This report concerns a nanobody of 113 residues modelled against the transcriptional regulatory protein YycF from Rhodobacterales, a bacterial response regulator; the sequence used may be a single domain of it. All residue numbers run sequentially along the chains shown.

Target sequence: MDRSYILLVEDEDNIALALEILLKRAGYEVHRIKTGAQALPNIRARRPALVLLDVTLPEASGYDICQQLHMDEDFSGIPVLLMTARATPVERRKALALGADAVLTKPFEIEDLLAEVTRLAPLHAPQATLQDQEAVRGN

Starting nanobody sequence: DVQLQASGGGSVQAGGSLRLSCVASQNITDFIVMGWYRQVPGSQRERVALIFRDLLLYAGSVEGRFTISRDNAKNSIYLQMNNLKPEDSAVYYCRATSRGSYWGQGTQVTVSS

No laboratory measurements enter this account: every structure and every binding outcome is a computed prediction.

In the starting model, all three binding loops of the nanobody sit on one face of the target. The middle of that face is a largely nonpolar helix surface formed by the target's Leu17, Ala18, Ile21 and Leu22. The binder's second loop covers it, with Phe52, Leu55 and Leu57 as the main greasy contacts. Phe52 also reaches the target's Phe108 and Ile110, while Arg53 pairs with the acidic Glu109. In the first loop, Ile32 and Val33 lie against the target's Ile15, with Ile32 also touching Lys106 and Pro107 and Val33 touching Asn14. In the third loop, Arg95 forms a salt bridge with the target's Glu12, Ser101 hydrogen-bonds to the same residue, Thr97 engages Glu12, Asn14 and Ile15, and Arg99 rests on Ala85. Framework residue Arg47 leans on Leu17.

## Variant 1: Leu50→Thr

Leu50, in the binder's second loop, lies against the target's Asn14. The substitution trades a nonpolar side chain for a smaller, polar one. Its predicted effect is unfavorable for binding, and the starting design remains the best design so far. The modelled pose shifts, and Thr50 now contacts and hydrogen-bonds to the target's Glu111. The smaller, polar side chain probably holds the original placement less well.

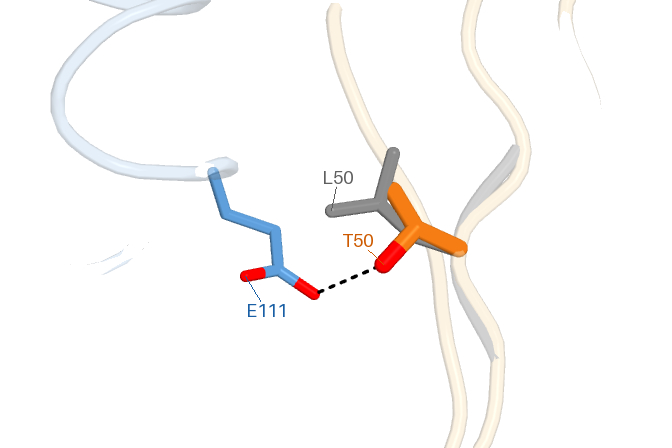
Close-up of Leu50→Thr with the target's Glu111 in blue, the old side chain in gray and the new one in orange. Dashes in these pictures mark polar contacts in a single prediction; the discussion ignores those that don't recur across predictions.

## Variant 2: Ser101→Gly

Ser101, in the third loop, hydrogen-bonds to the target's Glu12. Glycine removes the side chain altogether. Predicted target engagement is greatly reduced relative to the best design so far, which stays unchanged. The model does not settle on a reliable binding arrangement. Losing a polar side chain may contribute, but one hydrogen bond seems a thin explanation for so large a drop.

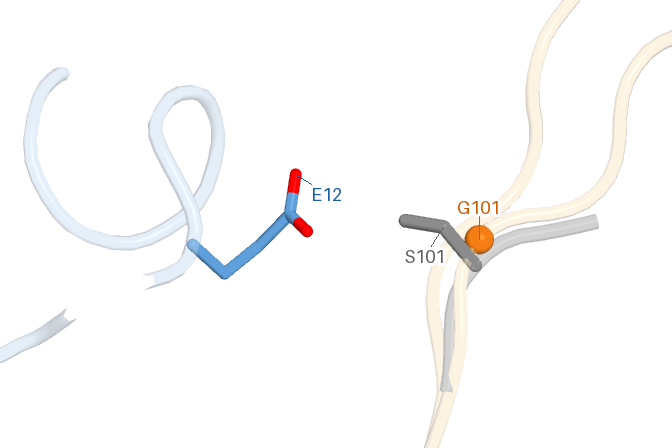
Close-up of Ser101→Gly with the target's Glu12.

## Variant 3: Arg53→Tyr

Arg53, in the second loop, touches the target's Pro107 and Ile110 and forms a salt bridge with Glu109. Tyrosine keeps the bulk but not the positive charge. This variant is predicted to bind the target less avidly than the best design so far, so arginine stays. No dependable pose emerges from the model. The likely cost is the lost charge pairing with the acidic Glu109.

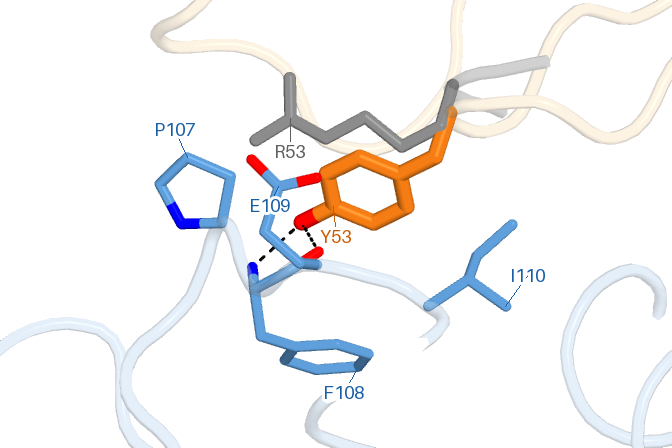
Close-up of Arg53→Tyr with the target's Pro107, Phe108, Glu109 and Ile110.

## Variant 4: Arg53→Ile

The same arginine, with the same contacts to the target's Pro107, Glu109 and Ile110, is replaced by a purely nonpolar side chain. The predicted effect is strongly unfavorable for binding, and the best design so far is again kept. The complex cannot be placed with confidence. Isoleucine might suit the target's Ile110, but it offers nothing to the charge on Glu109, which probably matters more.

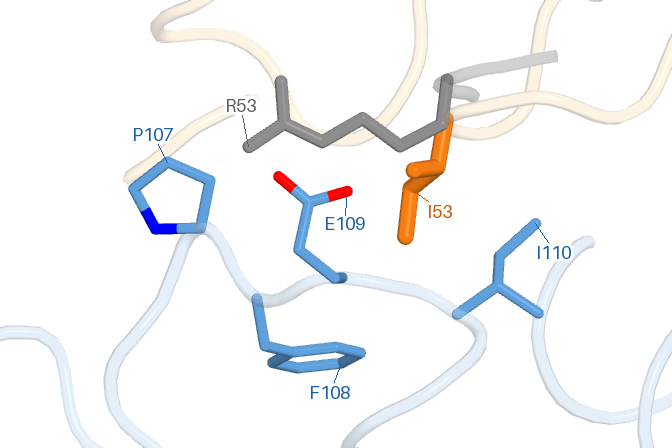
Close-up of Arg53→Ile with the target's Pro107, Phe108, Glu109 and Ile110.

## Variant 5: Leu55→Met

Leu55, in the second loop, sits on the target's Ala18 and Leu22. Methionine is also nonpolar and of similar size. Predicted target engagement is comparable to that of the best design so far, and leucine is retained. Met55 keeps both contacts, while neighboring Phe52 exchanges the target's Leu22 for Leu19. One nonpolar side chain probably stands in for the other here.

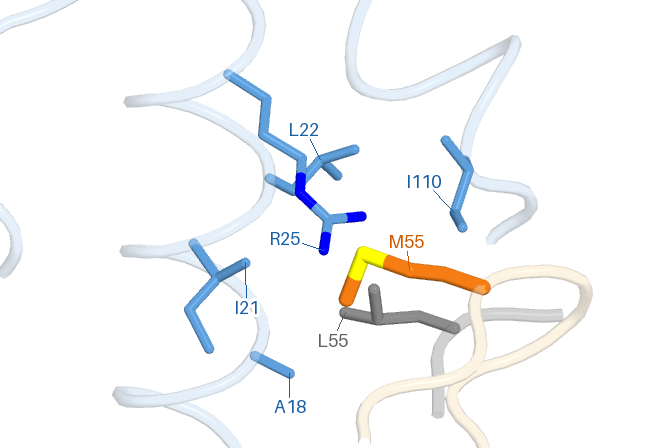
Close-up of Leu55→Met with the target's Ala18, Ile21, Leu22, Arg25 and Ile110.

## Variant 6: Leu50→Glu

Position 50, where leucine touches the target's Asn14, now receives a negative charge. This variant is predicted to bind the target far less avidly than the best design so far, which is unchanged. The model gives no trustworthy pose. A likely reason is that an acidic side chain is poorly suited to a site that already includes the target's Glu12 and Asp13.

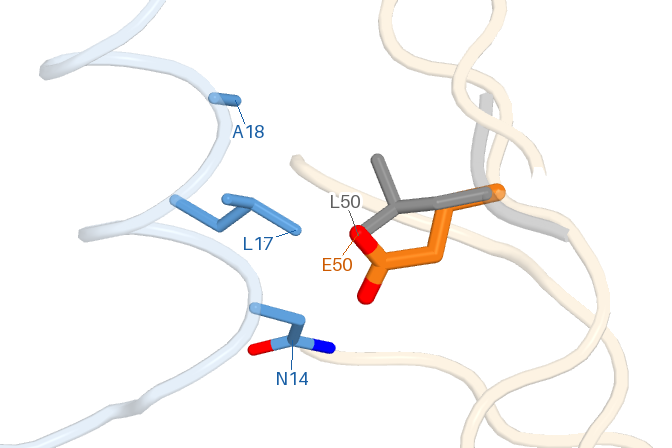
Close-up of Leu50→Glu, laid onto the earlier design's pose, with the target's Asn14, Leu17 and Ala18.

## Variant 7: Asp30→His

Asp30, in the first loop, makes only marginal contact with the target's Pro107. Histidine replaces its acidic side chain with an aromatic ring. The predicted effect is neutral for binding, and aspartate stays in the best design so far. His30 finds no lasting contact with the target, and Phe52 loses its contact with the target's Ile110. The small role of position 30 probably explains the tolerance.

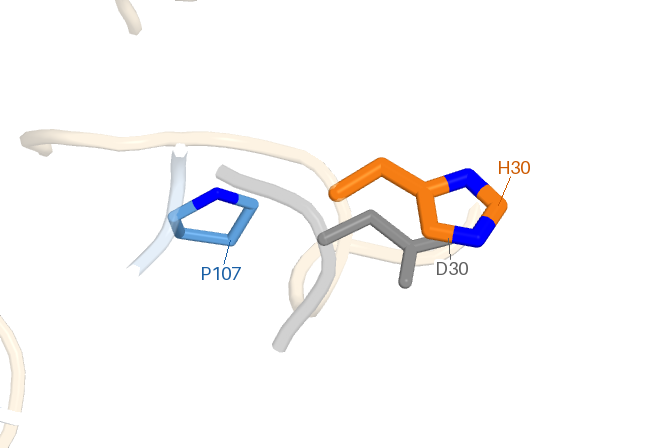
Close-up of Asp30→His with the target's Pro107.

## Variant 8: Val33→Phe

Val33, in the first loop, lies against the target's Asn14 and Ile15. Phenylalanine is also nonpolar but much larger. Predicted target engagement is greatly reduced relative to the best design so far, so valine is kept. The binding arrangement is no longer resolved with confidence. The added bulk probably does not fit, since the nonpolar character is preserved.

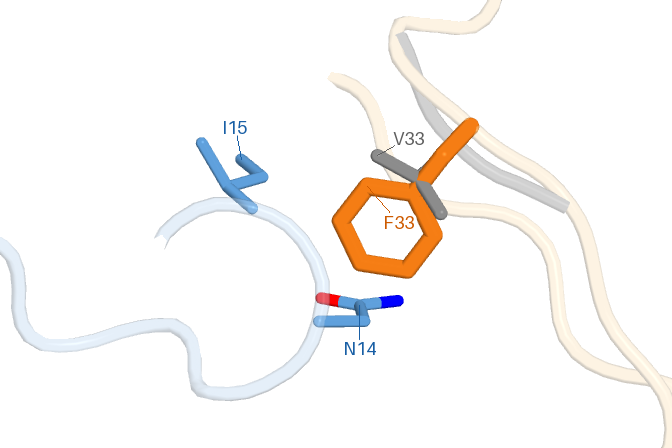
Close-up of Val33→Phe, laid onto the earlier design's pose, with the target's Asn14 and Ile15.

## Variant 9: Val33→Arg

The same valine, touching the target's Asn14 and Ile15, gives way to a long, positively charged side chain. This variant is predicted to bind the target much less avidly than the best design so far, and valine remains. Again the model yields no firm pose. The target has acidic residues nearby, but any attraction to them apparently does not make up for the extra size.

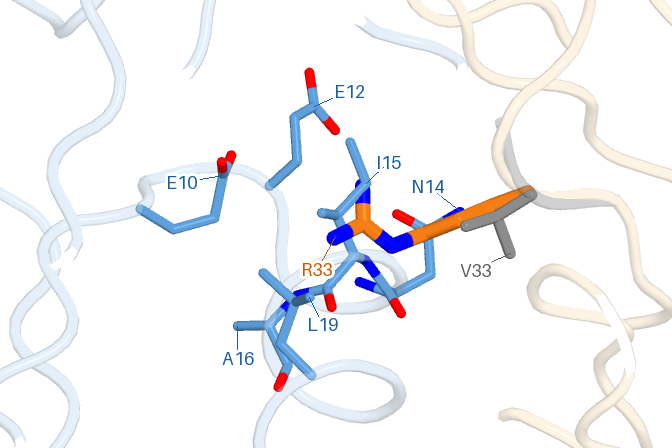
Close-up of Val33→Arg, laid onto the earlier design's pose, with the target's Glu10, Glu12, Asn14, Ile15, Ala16 and Leu19.

## Variant 10: Phe31→Gln

Phe31, in the first loop, only grazes the target's Pro107. Glutamine replaces its aromatic ring with a polar chain. The predicted effect is strongly unfavorable for binding, and the best design so far does not change. No pose can be relied on. Such a slight contact with the target does not explain so large a loss; the ring may matter within the binder itself, but the model leaves this open.

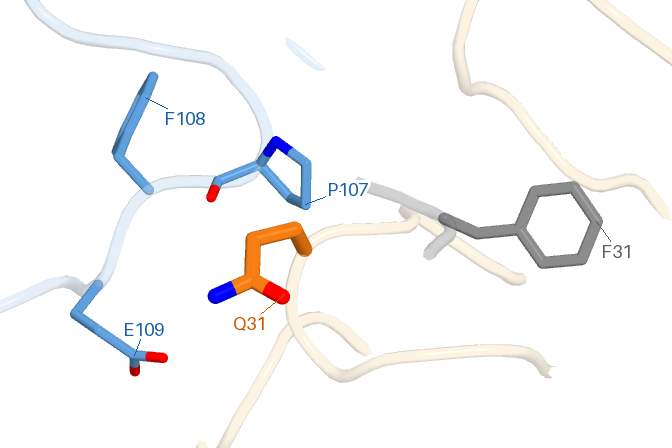
Close-up of Phe31→Gln, laid onto the earlier design's pose, with the target's Pro107, Phe108 and Glu109.

## Variant 11: Arg95→Phe

Arg95, in the third loop, forms a salt bridge with the target's Glu12. Phenylalanine gives up that charge for an aromatic ring. Predicted target engagement is greatly improved relative to the best design so far, and Phe95 is carried forward. The new ring rests on the target's Asn14. Framework residues Tyr37 and Arg47 both gain hydrogen bonds to Asn14, and Tyr37 packs against it, while Thr97 loses its own hydrogen bond there. The fuller engagement of Asn14 probably outweighs the lost salt bridge.

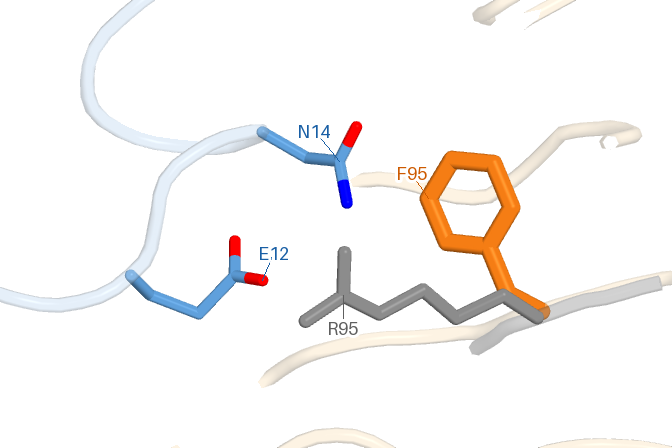
Close-up of Arg95→Phe with the target's Glu12 and Asn14.

## Variant 12: Arg53→Asn

With Phe95 in place, Arg53 still pairs with the target's Glu109 and touches Ile110. Asparagine is shorter and uncharged. This variant is predicted to bind the target less avidly than the best design so far, so Arg53 stays. Asn53 keeps the contact with Ile110 but loses the salt bridge, and Leu55 gains contact with the target's Ile21. Loss of the positive charge is again the likely cost.

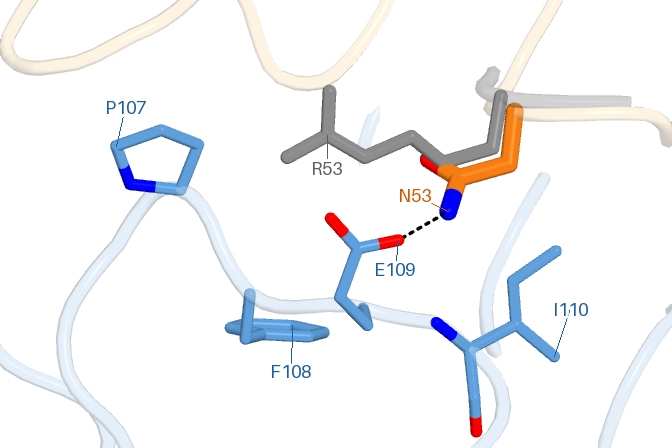
Close-up of Arg53→Asn with the target's Pro107, Phe108, Glu109 and Ile110.

## Variant 13: Thr29→Tyr

Thr29, in the first loop, barely reaches the target's Pro107. Tyrosine is larger and aromatic and keeps a hydroxyl group. The predicted effect is favorable for binding, and Tyr29 joins Phe95 in the best design so far. The new side chain hydrogen-bonds to the target's Glu109. Its greater reach probably turns a marginal position into a working one.

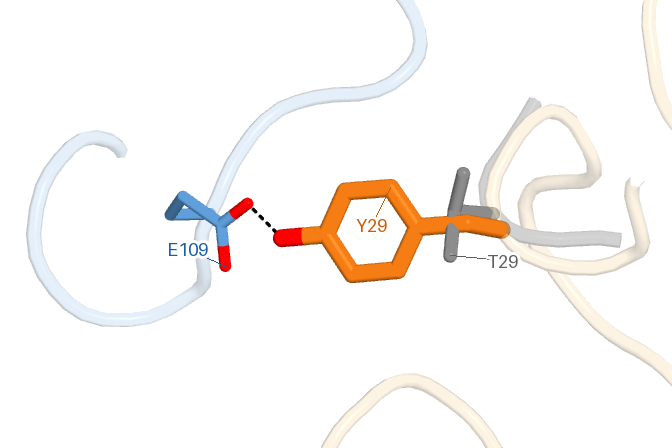
Close-up of Thr29→Tyr with the target's Glu109.

## Variant 14: Leu55→Val

Leu55 still covers the target's Ala18 and Leu22. Valine is nonpolar too, but shorter. Predicted target engagement is greatly reduced relative to the best design so far, and leucine is kept. Val55 loses both contacts and only skims the target's Arg25, while Arg53 no longer packs against Glu109. The side chain is probably too short to cover the helix.

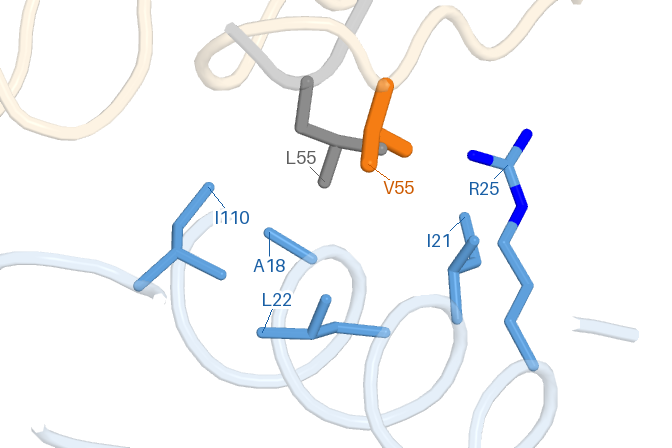
Close-up of Leu55→Val with the target's Ala18, Ile21, Leu22, Arg25 and Ile110.

## Variant 15: Asp30→Asn

Asp30 remains at the margin, near the target's Pro107. Asparagine removes its charge with little change in size. This variant is predicted to bind the target just as the best design so far does, and aspartate is retained. Asn30 keeps the same faint contact, although Ser101 loses its hydrogen bond to the target's Glu12. The charge at position 30 probably contributes little.

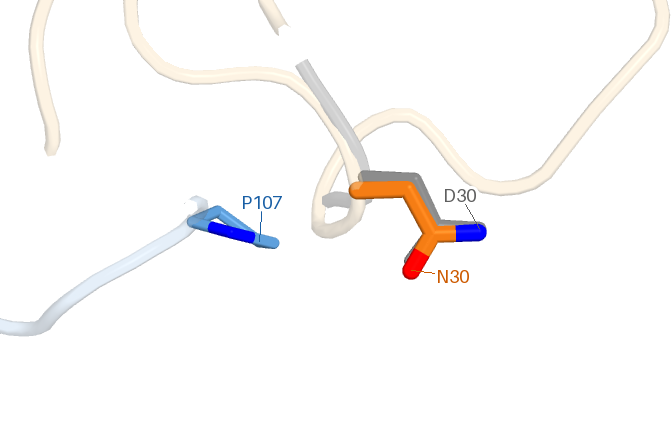
Close-up of Asp30→Asn with the target's Pro107.

## Variant 16: Phe95→Arg

This substitution restores the starting residue at position 95, now alongside Tyr29. Phe95 rests on the target's Asn14. The predicted effect is strongly unfavorable for binding, and Phe95 stays. Arg95 regains its salt bridge with the target's Glu12, and Thr97 its hydrogen bond to Asn14, but the contacts of Tyr37 and the hydrogen bond of Arg47 to Asn14 disappear. As before, the aromatic ring probably supports that cluster better than the charged chain.

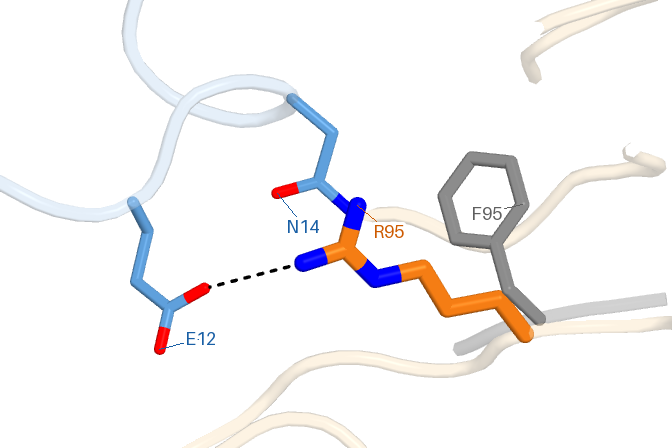
Close-up of Phe95→Arg with the target's Glu12 and Asn14.

## Variant 17: Phe52→Glu

Phe52, in the second loop, covers the target's Ala18, Leu22, Phe108 and Ile110. Glutamate puts a negative charge in its place. Predicted target engagement is greatly reduced relative to the best design so far, which keeps phenylalanine. No credible pose is found. A charged side chain is probably a poor match for this nonpolar patch.

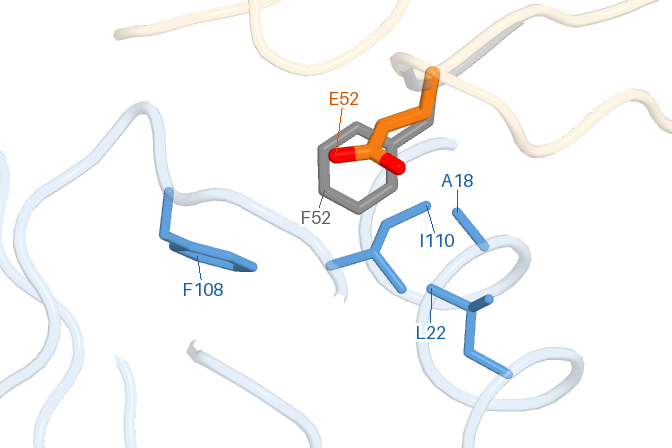
Close-up of Phe52→Glu, laid onto the earlier design's pose, with the target's Ala18, Leu22, Phe108 and Ile110.

## Variant 18: Val33→Trp

Val33 still touches the target's Asn14 and Ile15. Tryptophan is the bulkiest replacement possible. This variant is predicted to bind the target far less avidly than the best design so far, and valine stays. The model cannot fix the complex in place. Excess size is once more the likely reason.

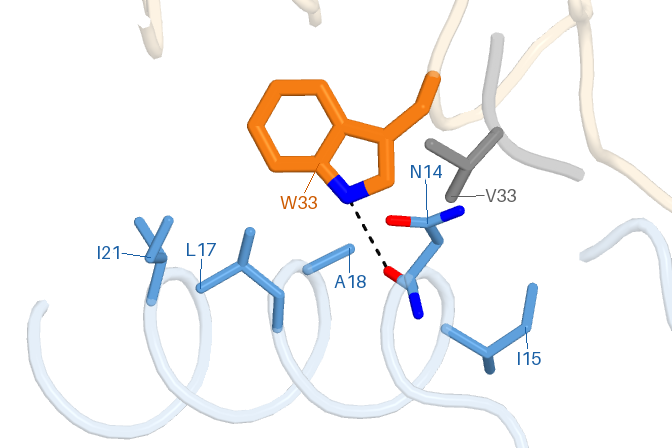
Close-up of Val33→Trp with the target's Asn14, Ile15, Leu17, Ala18 and Ile21.

## The final design

The overall best design carries two substitutions, Thr29→Tyr and Arg95→Phe. It is predicted to bind far better than the starting nanobody, and its modelled interface is confident.

Final nanobody sequence: DVQLQASGGGSVQAGGSLRLSCVASQNIYDFIVMGWYRQVPGSQRERVALIFRDLLLYAGSVEGRFTISRDNAKNSIYLQMNNLKPEDSAVYYCFATSRGSYWGQGTQVTVSS

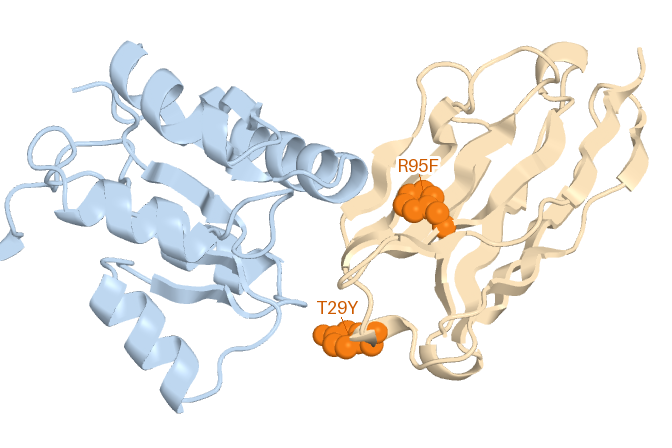
The whole final complex, with the target in pale blue, the binder in pale orange and the side chains that differ from the start as orange spheres.

## What this target wants from a binder

The predictions favor a nonpolar second loop over the target's helix. Position 52 holds a large aromatic residue well and does not accept glutamate. Position 55 wants a nonpolar side chain long enough to cover Ala18 and Leu22: leucine and methionine serve alike, but valine falls short. At position 50, leucine is preferred to threonine and especially to glutamate.

Charge helps where the target's Glu109 can be met. Arginine at position 53 outperforms tyrosine, isoleucine and asparagine in the predictions, and tyrosine at position 29 adds a hydrogen bond to the same target residue. Near Asn14, however, a salt bridge is not the better choice: phenylalanine at position 95 is strongly favored over arginine, with or without Tyr29.

Position 33 calls for something compact, since phenylalanine, arginine and tryptophan all fare far worse than valine. Phe31 and Ser101 are best left alone, though their contacts do not fully explain why. Position 30 tolerates change but offers no gain in the two substitutions tried. Ile32, Arg47, Leu57, Thr97 and Arg99 also line the modelled interface, but they are never varied, so their importance remains untested.